# Design review: a minibinder against acyl carrier protein

The target was acyl carrier protein from Cyanophyceae.

Target sequence: MPIIDSVSNTSVSSTDNGHIAPPQEPITAATIQAWLVSYLAEMLEIEPDEVDITLDFNDYGLDSSAAVGITGDLEEWLKQELAPTLLYDYPSVESLAQHLANELKGEA

Starting binder: SNRDRAILEEYLRALQKAFKLIKKNGKDDPEARDILESTLEGAKEFKDNYPGASPLIFLIADDIIDIPKKHLN

A model of the two together, with the target as the first chain:
């Protein structure tokens, strides 16, 4: 069965209309990366395309206070408990997003 | 060690709670300030009690100490 896109649904279940959100939207490395890029861009007041996903968070001038805040907000968005030391192990957008995608098993 | 890391993770979760309080109520929130002060004291005590911890563990502990200092002014 094909996965329903975030655009208009081309495959509709005939059972009922009680479901208001697509419950099967996968969280992937790309989705997590986009969230982190948007978060950093807003926090640092820069354009999203200025966020280098391979740079360590310290290289943005991100202090440890912000790192702790990011992990807390990320946990709330993903609805999953995350180790608050996560950014010490995965200090870039790219490495963090890939790690979390692996933990969530974003591929089917 | 896993035990050392788990201890520091509890301090980091306390800091996350303090940041939620600060975001909601401002830097002068008394519960947030109490958390910052107790976390600072706890991390200093951790370093005193575990002088042989790994460099990574001390890096995390130093960050836990530095965060309250920046926010308590």
């Amino acid at each position: 069965m094909p996965i329903i896109d975030s655009v208009s649904n081309t495959s509709v279940s005939s059972t009922d209309n009680g479901h208001i959100a697509p419950p099967q939207e996968p969280i992937t490395a790309a989705t997590i990366q986009a969230w982190l890029v948007s978060y950093l861009a807003e926090m640092l007041e820069i354009e999203p395309d200025e966020v280098d996903i391979t740079l360590d968070f310290n290289d943005y001038g991100l202090d440890s206070s912000a790192a702790v805040g990011i992990t807390g907000d990320l946990e709330e968005w993903l609805k999953q408990e995350l180790a608050p030391t996560l950014l010490y192990d995965y200090p870039s957008v790219e490495s963090l997003a890939q790690h979390l995608a692996n933990e969530l098993k974003g591929e089917a | 060690s896993n035990r050392d890391r788990a201890i520091l993770e509890e301090y980091l979760r306390a800091l996350q709670k303090a940041f939620k309080l600060i975001k909601k109520n401002g830097k002068d929130d008394p519960e947030a300030r109490d958390i910052l002060e107790s976390t600072l004291e706890g991390a200093k005590e951790f370093k005193d009690n575990y002088p042989g911890a790994s460099p990574l563990i001390f890096l995390i502990a130093d960050d836990i100490i530095d965060i309250p200092k920046k926010h308590l002014n």

All structures and binding effects here were predicted by computation, and experiments might show something different.

## Q16I

Gln16, on binder helix 1, lay against target Val68 and hydrogen-bonded to Thr71. Swapping it for isoleucine was predicted to strengthen binding, and this design became the reference for comparison and further swaps. Ile16 touched target Val68, Thr71 and Pro84, while binder Lys20 gained contact with target Gly72 and a salt bridge to Glu75. This largely nonpolar patch probably suited a hydrophobic side chain better than an amide.

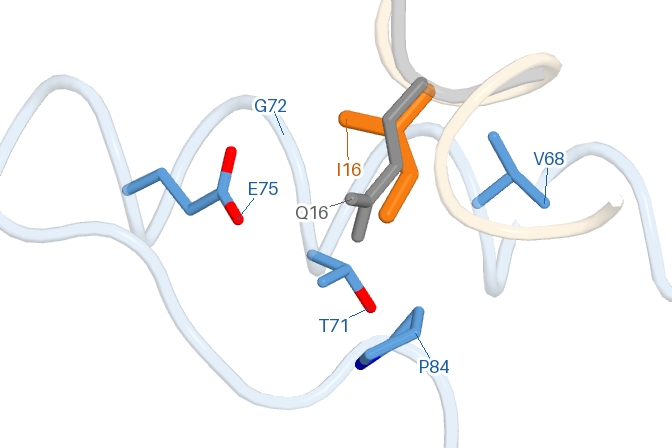
Q16I beside target Val68, Thr71 and Pro84, with the old side chain gray, the new one orange and target residues blue. These views use one predicted model apiece and draw its polar contacts as dashes; the discussion ignores those that don't recur across predictions.

## R5S

Serine replaced helix 1's Arg5, which had a hydrogen bond to target Thr85 and a salt bridge to Asp89. Predicted binding stayed about the same, and the swap was not kept. Ser5 made no stable contact, and binder Glu9 also lost its hydrogen bond to target Thr85, so these polar links apparently added little.

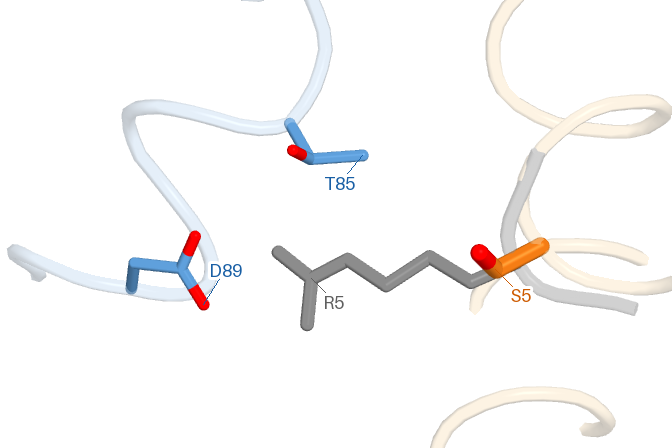
R5S with target Thr85 and Asp89.

## L12S, K20T and D63T

Small hydroxyl side chains replaced binder Leu12, Lys20 and Asp63. The leucine had rested on target Pro84 and Thr85, and the lysine had paired with Glu75 and Glu76. The aspartate, on helix 3, had touched target Ser64 and hydrogen-bonded to Tyr88.

The combination was predicted to weaken binding greatly and was dropped. The binder could not be placed reliably on the target, leaving no new contacts to interpret and no way to divide the blame.

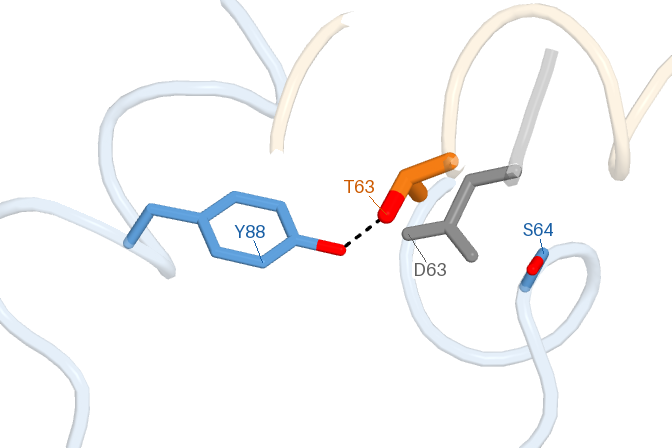
D63T with target Ser64 and Tyr88.

## L12I, F19W and D63E

This design made conservative swaps at binder Leu12, next to target Pro84 and Thr85; binder Phe19, against target Ser65 and Val68; and binder Asp63, bonded to target Tyr88. Binding was predicted to weaken sharply, so the reference stood.

Ile12 kept only target Pro84, Trp19 spread over Val68, Gly69, Gly72 and Asp73, and binder Glu63 hydrogen-bonded to target Ser64 and Tyr88. These plausible contacts did not explain so large a loss.

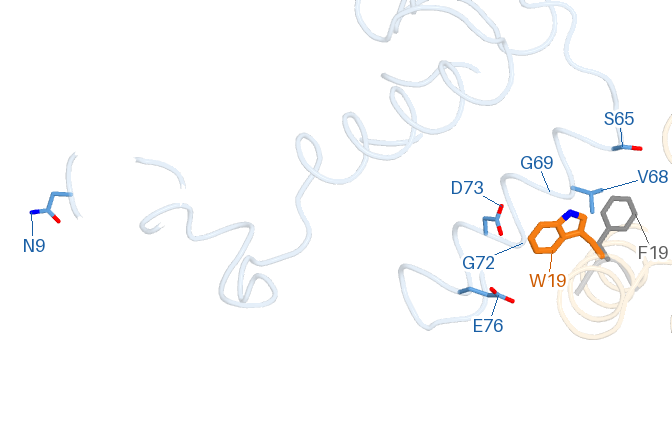
F19W with target Ser65, Val68, Gly69, Gly72 and Asp73.

## L12M, I16L and D63S

Binder Leu12 and Ile16, which shared target Pro84, became methionine and leucine. Serine replaced binder Asp63, the partner of target Tyr88. A large weakening of binding was predicted, and none of the swaps was retained.

Met12 extended to target Tyr88, Leu16 kept isoleucine's partners, and Ser63 hydrogen-bonded to target Ser64 and Tyr88. Binder Lys20 left target Gly72, but little else was lost. Removing the carboxylate or changing the branching at position 16 may have mattered in ways the contacts did not show.

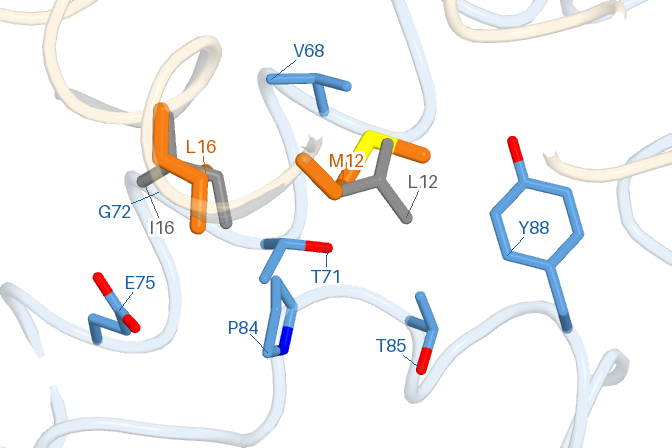
I16L and L12M with target Val68, Thr71, Pro84, Thr85 and Tyr88.

## F19Y and L59K

Binder Phe19, on target Ser65 and Val68, gained a hydroxyl, and helix 3's Leu59, on target Tyr88, became lysine. Together the swaps were predicted to strengthen binding, and both entered the reference.

Tyr19 lay across target Val68, Gly69, Gly72 and Asp73 and hydrogen-bonded to that aspartate. Lys59 still touched target Tyr88. Glycines leave a helix surface open to a flat ring, so a ring anchored by its hydroxyl offered a plausible explanation, although the lysine's share was not separated.

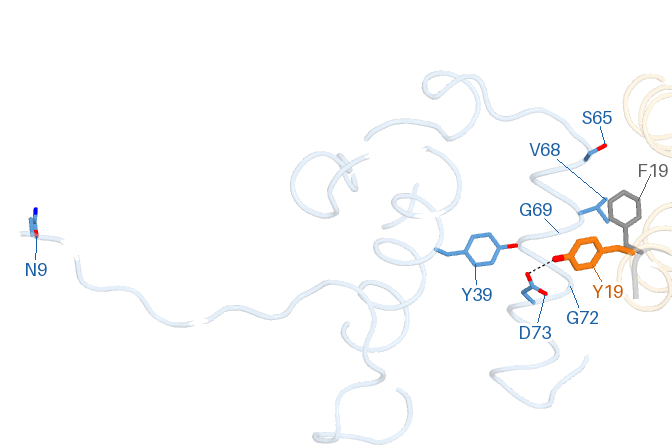
F19Y with target Val68, Gly69, Gly72 and Asp73.

## R5H and K59Q

Histidine replaced binder Arg5, the partner of target Thr85 and Asp89, and glutamine replaced Lys59 beside target Tyr88. This pair was predicted to weaken binding severely and was discarded.

His5 only grazed target Thr85, while Gln59 left target Tyr88 and just brushed the target's own Asp63. Binder Glu9 lost target Thr85, and binder Leu56 lost target Tyr88. Because R5S had been tolerated, reduced cover on that tyrosine seemed the likelier cause, though a histidine-specific cost remained possible.

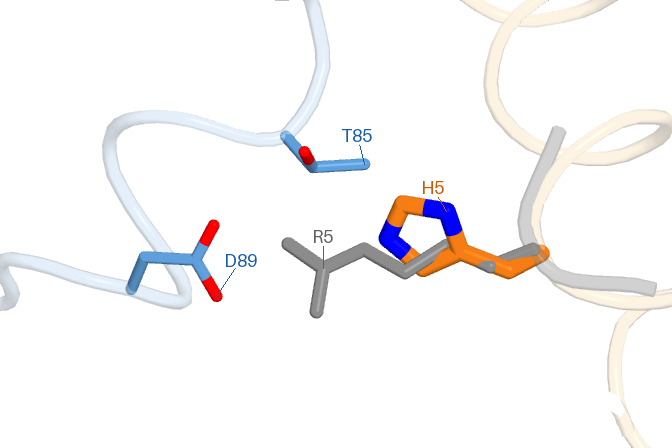
R5H with target Thr85 and Asp89.

## I60V

Binder Ile60, another helix 3 neighbor of target Tyr88, was shortened to valine. Removing that one carbon was predicted to weaken binding, so isoleucine stayed. Val60 still reached the tyrosine, and the contacts gave no clear explanation; a looser fit against the ring was one possibility.

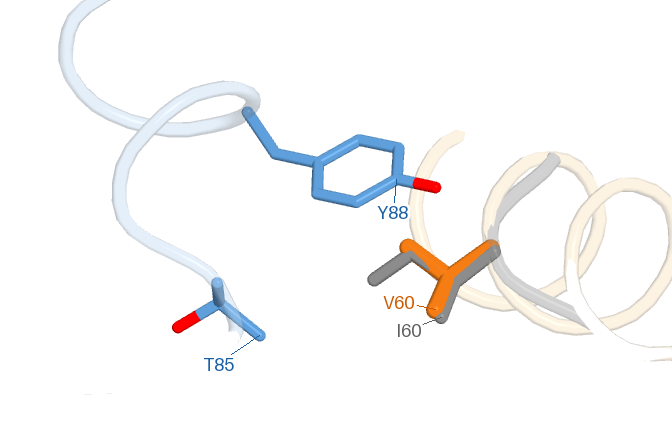
I60V with target Thr85 and Tyr88.

## R5Y, E45D and I67T

Before these swaps, binder Arg5 engaged target Thr85 and Asp89, helix 2's Glu45 had no lasting target contact, and binder Ile67 covered target Ser64, Ser65 and Val68. The design was predicted to weaken binding and was set aside.

Tyr5 hydrogen-bonded to both of arginine's partners, and Asp45 stayed off the interface. Thr67 bonded to target Ser64 and touched Ser65 but lost Val68, which binder Leu15 now contacted. The new hydrogen bonds may not have repaid the loss of isoleucine's nonpolar surface, but no swap was isolated.

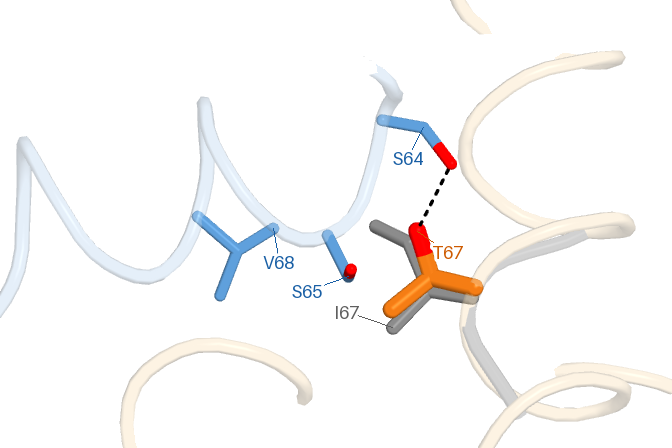
I67T with target Ser64, Ser65 and Val68.

## K59R and D63F

Binder Lys59 and Asp63, which met target Tyr88 through packing and a hydrogen bond respectively, became arginine and phenylalanine. Predicted binding weakened greatly, leaving the reference unchanged.

Arg59 only skimmed target Asn58, Phe63 settled against target Ser64 and Val68, and binder Glu9 lost its bond to target Thr85. Neither new residue held target Tyr88, which probably contributed to the loss.

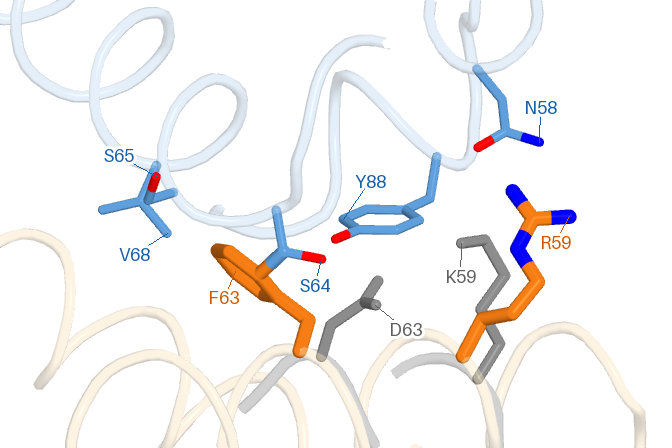
D63F and K59R with target Asn58, Ser64, Val68 and Tyr88.

## L12A

Alanine replaced binder Leu12, which sat on target Pro84 and Thr85. The swap was predicted to leave binding essentially unchanged, and the reference kept leucine. Ala12 touched only the proline. Bulk here seemed dispensable, hinting that the earlier losses involving position 12 owed more to the accompanying swaps.

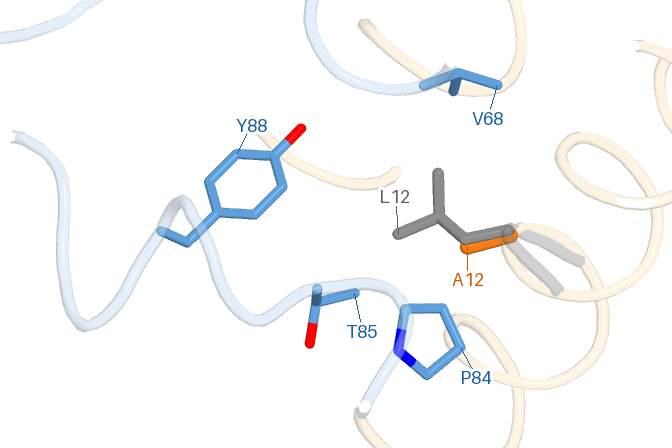
L12A with target Pro84 and Thr85.

## Y19D

Binder Tyr19, which spanned target Val68, Gly69 and Gly72 and bonded to Asp73, was swapped for aspartate. The prediction was weaker binding, and tyrosine was retained.

Asp19 touched only target Val68. Binder Ile16 regained that valine, while binder Arg13 lost target Pro84. The likely costs were the missing ring and hydrogen bond, perhaps compounded by a negative charge near target Asp73.

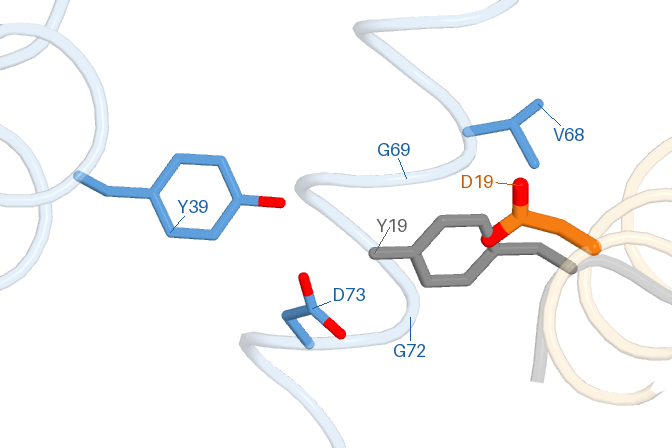
Y19D with target Val68, Gly69, Gly72 and Asp73.

## L56R and I60G

Binder Leu56 and Ile60 both leaned on target Tyr88. Changing them to arginine and glycine was predicted to weaken binding, and neither swap went forward.

Arg56 touched the tyrosine and hydrogen-bonded to its backbone, but Gly60 hardly reached it. Helix 1 gained contacts at target Val68 and Glu75 and lost others at Pro84 and Thr85. A cost from shrinking position 60 would agree with I60V, and glycine may also have loosened the helix, though arginine's effect was unresolved.

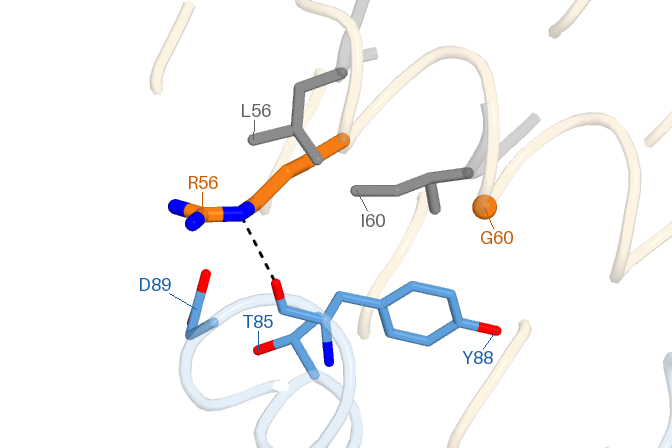
L56R and I60G with target Thr85, Tyr88 and Asp89.

## D63L and K70S

Leucine replaced binder Asp63, the hydrogen-bond partner of target Tyr88. Serine replaced binder Lys70, which formed a salt bridge with target Asp63. Binding was predicted to weaken markedly, and the design was dropped.

Leu63 touched target Ser64 and Tyr88 without the hydrogen bond, Ser70 had no stable partner, and binder Leu56 came away from the tyrosine. Either missing polar interaction could have driven the loss.

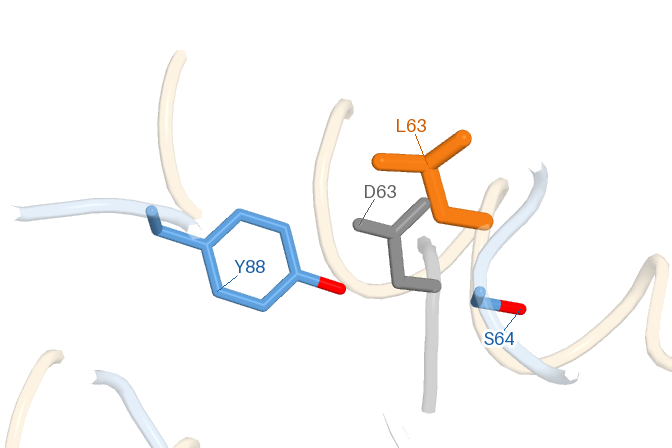
D63L with target Ser64 and Tyr88.

## I16W

In the reference, binder Ile16 nestled against target Thr71 and Pro84. Tryptophan in its place was predicted to weaken binding greatly, so isoleucine remained.

Trp16 lay instead on target Val68, Gly72 and Glu76. Binder Leu12, Arg13 and Tyr19 lost their respective contacts with target Thr85, Glu81 and Val68. The indole was probably too large for isoleucine's site and disturbed the seating of helix 1.

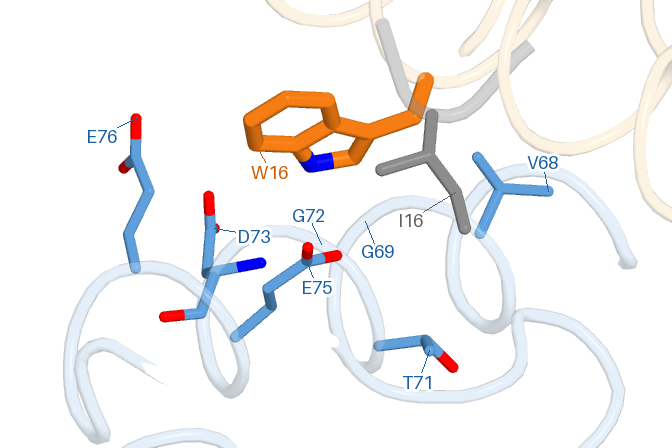
I16W with target Val68, Thr71, Gly72 and Glu76.

## R5E and L56F

This design reversed the charge of binder Arg5, which bound target Thr85 and Asp89, and put phenylalanine in place of Leu56 beside target Tyr88. No appreciable change in binding was predicted, and the reference stood.

Glu5 made only glancing contact with target Thr85, Phe56 kept target Tyr88, and binder Glu9 lost target Pro84. Unless the swaps offset each other, the arginine's salt bridge again appeared unnecessary.

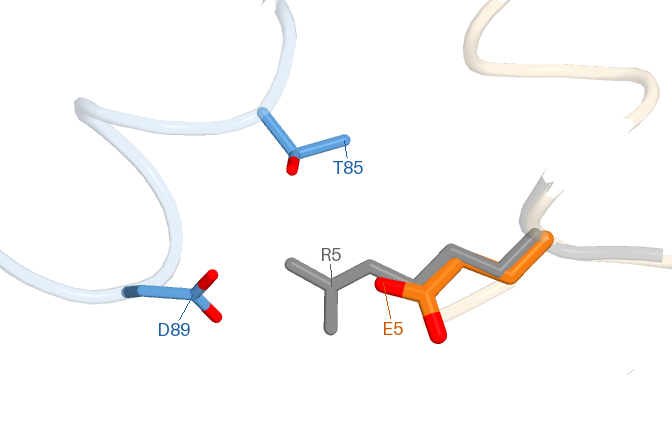
R5E with target Thr85 and Asp89.

## R5M, D62N and H71F

Methionine replaced binder Arg5 at target Thr85 and Asp89. On helix 3, Asp62, which had no stable target contact, became asparagine, and His71, which just brushed target Ser65, became phenylalanine. The swaps were predicted to strengthen binding, and all three joined the reference.

Phe71 rested on target Ser65 and Val68, and binder Lys70 also reached that serine. Met5 scarcely met target Thr85, and Asn62 stayed off the interface. Binder Glu9 lost its hydrogen bond to target Thr85, while binder Arg13 and Ile67 left target Pro84 and Val68, respectively. The new aromatic contact was the most visible explanation, but removing a negative charge near an acidic target could also have helped.

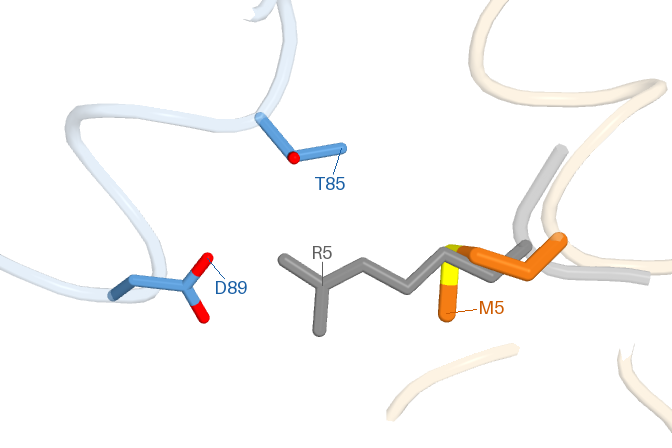
R5M with target Thr85 and Asp89.

## R5M, Q16I, F19Y, L59K, D62N and H71F together

The best design carried these six swaps. It was predicted to bind far more strongly than the starting binder, with a confidently modelled interface.

Final binder: SNRDMAILEEYLRALIKAYKLIKKNGKDDPEARDILESTLEGAKEFKDNYPGASPLIFKIANDIIDIPKKFLN

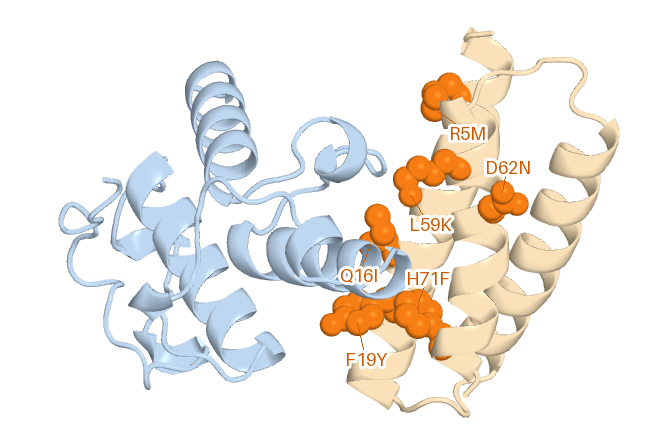
The final complex, with the target pale blue, the binder pale orange and side chains that differ from the start as orange spheres.

## What this target wanted from a binder

On binder helix 1, the predictions favored a compact hydrophobic residue at 16, against target Thr71 and Pro84, where isoleucine beat both glutamine and tryptophan. At 19 they favored tyrosine, covering target Gly69 and Gly72 and bonding to Asp73. Binder Arg13, Lys20 and Lys23 supplied positive charge opposite target Asp73, Glu75, Glu76 and Glu81, although none was tested alone.

On helix 3, the favored arrangement surrounded target Tyr88 with binder Lys59, Ile60 and a hydrogen-bonding Asp63. Every design that replaced this aspartate was predicted to bind far more weakly, though each carried other swaps. Binder Ile67 and Phe71 together covered target Ser64, Ser65 and Val68, while binder Lys70 paired with target Asp63; support for these also came only from combined swaps.

Binder positions 5 and 12 tolerated serine and alanine, respectively, and looked the freest to vary. The predictions argued against a bulky ring at 16, aspartate at 19, a smaller side chain at 60, and swaps that pulled helix 3 side chains off target Tyr88.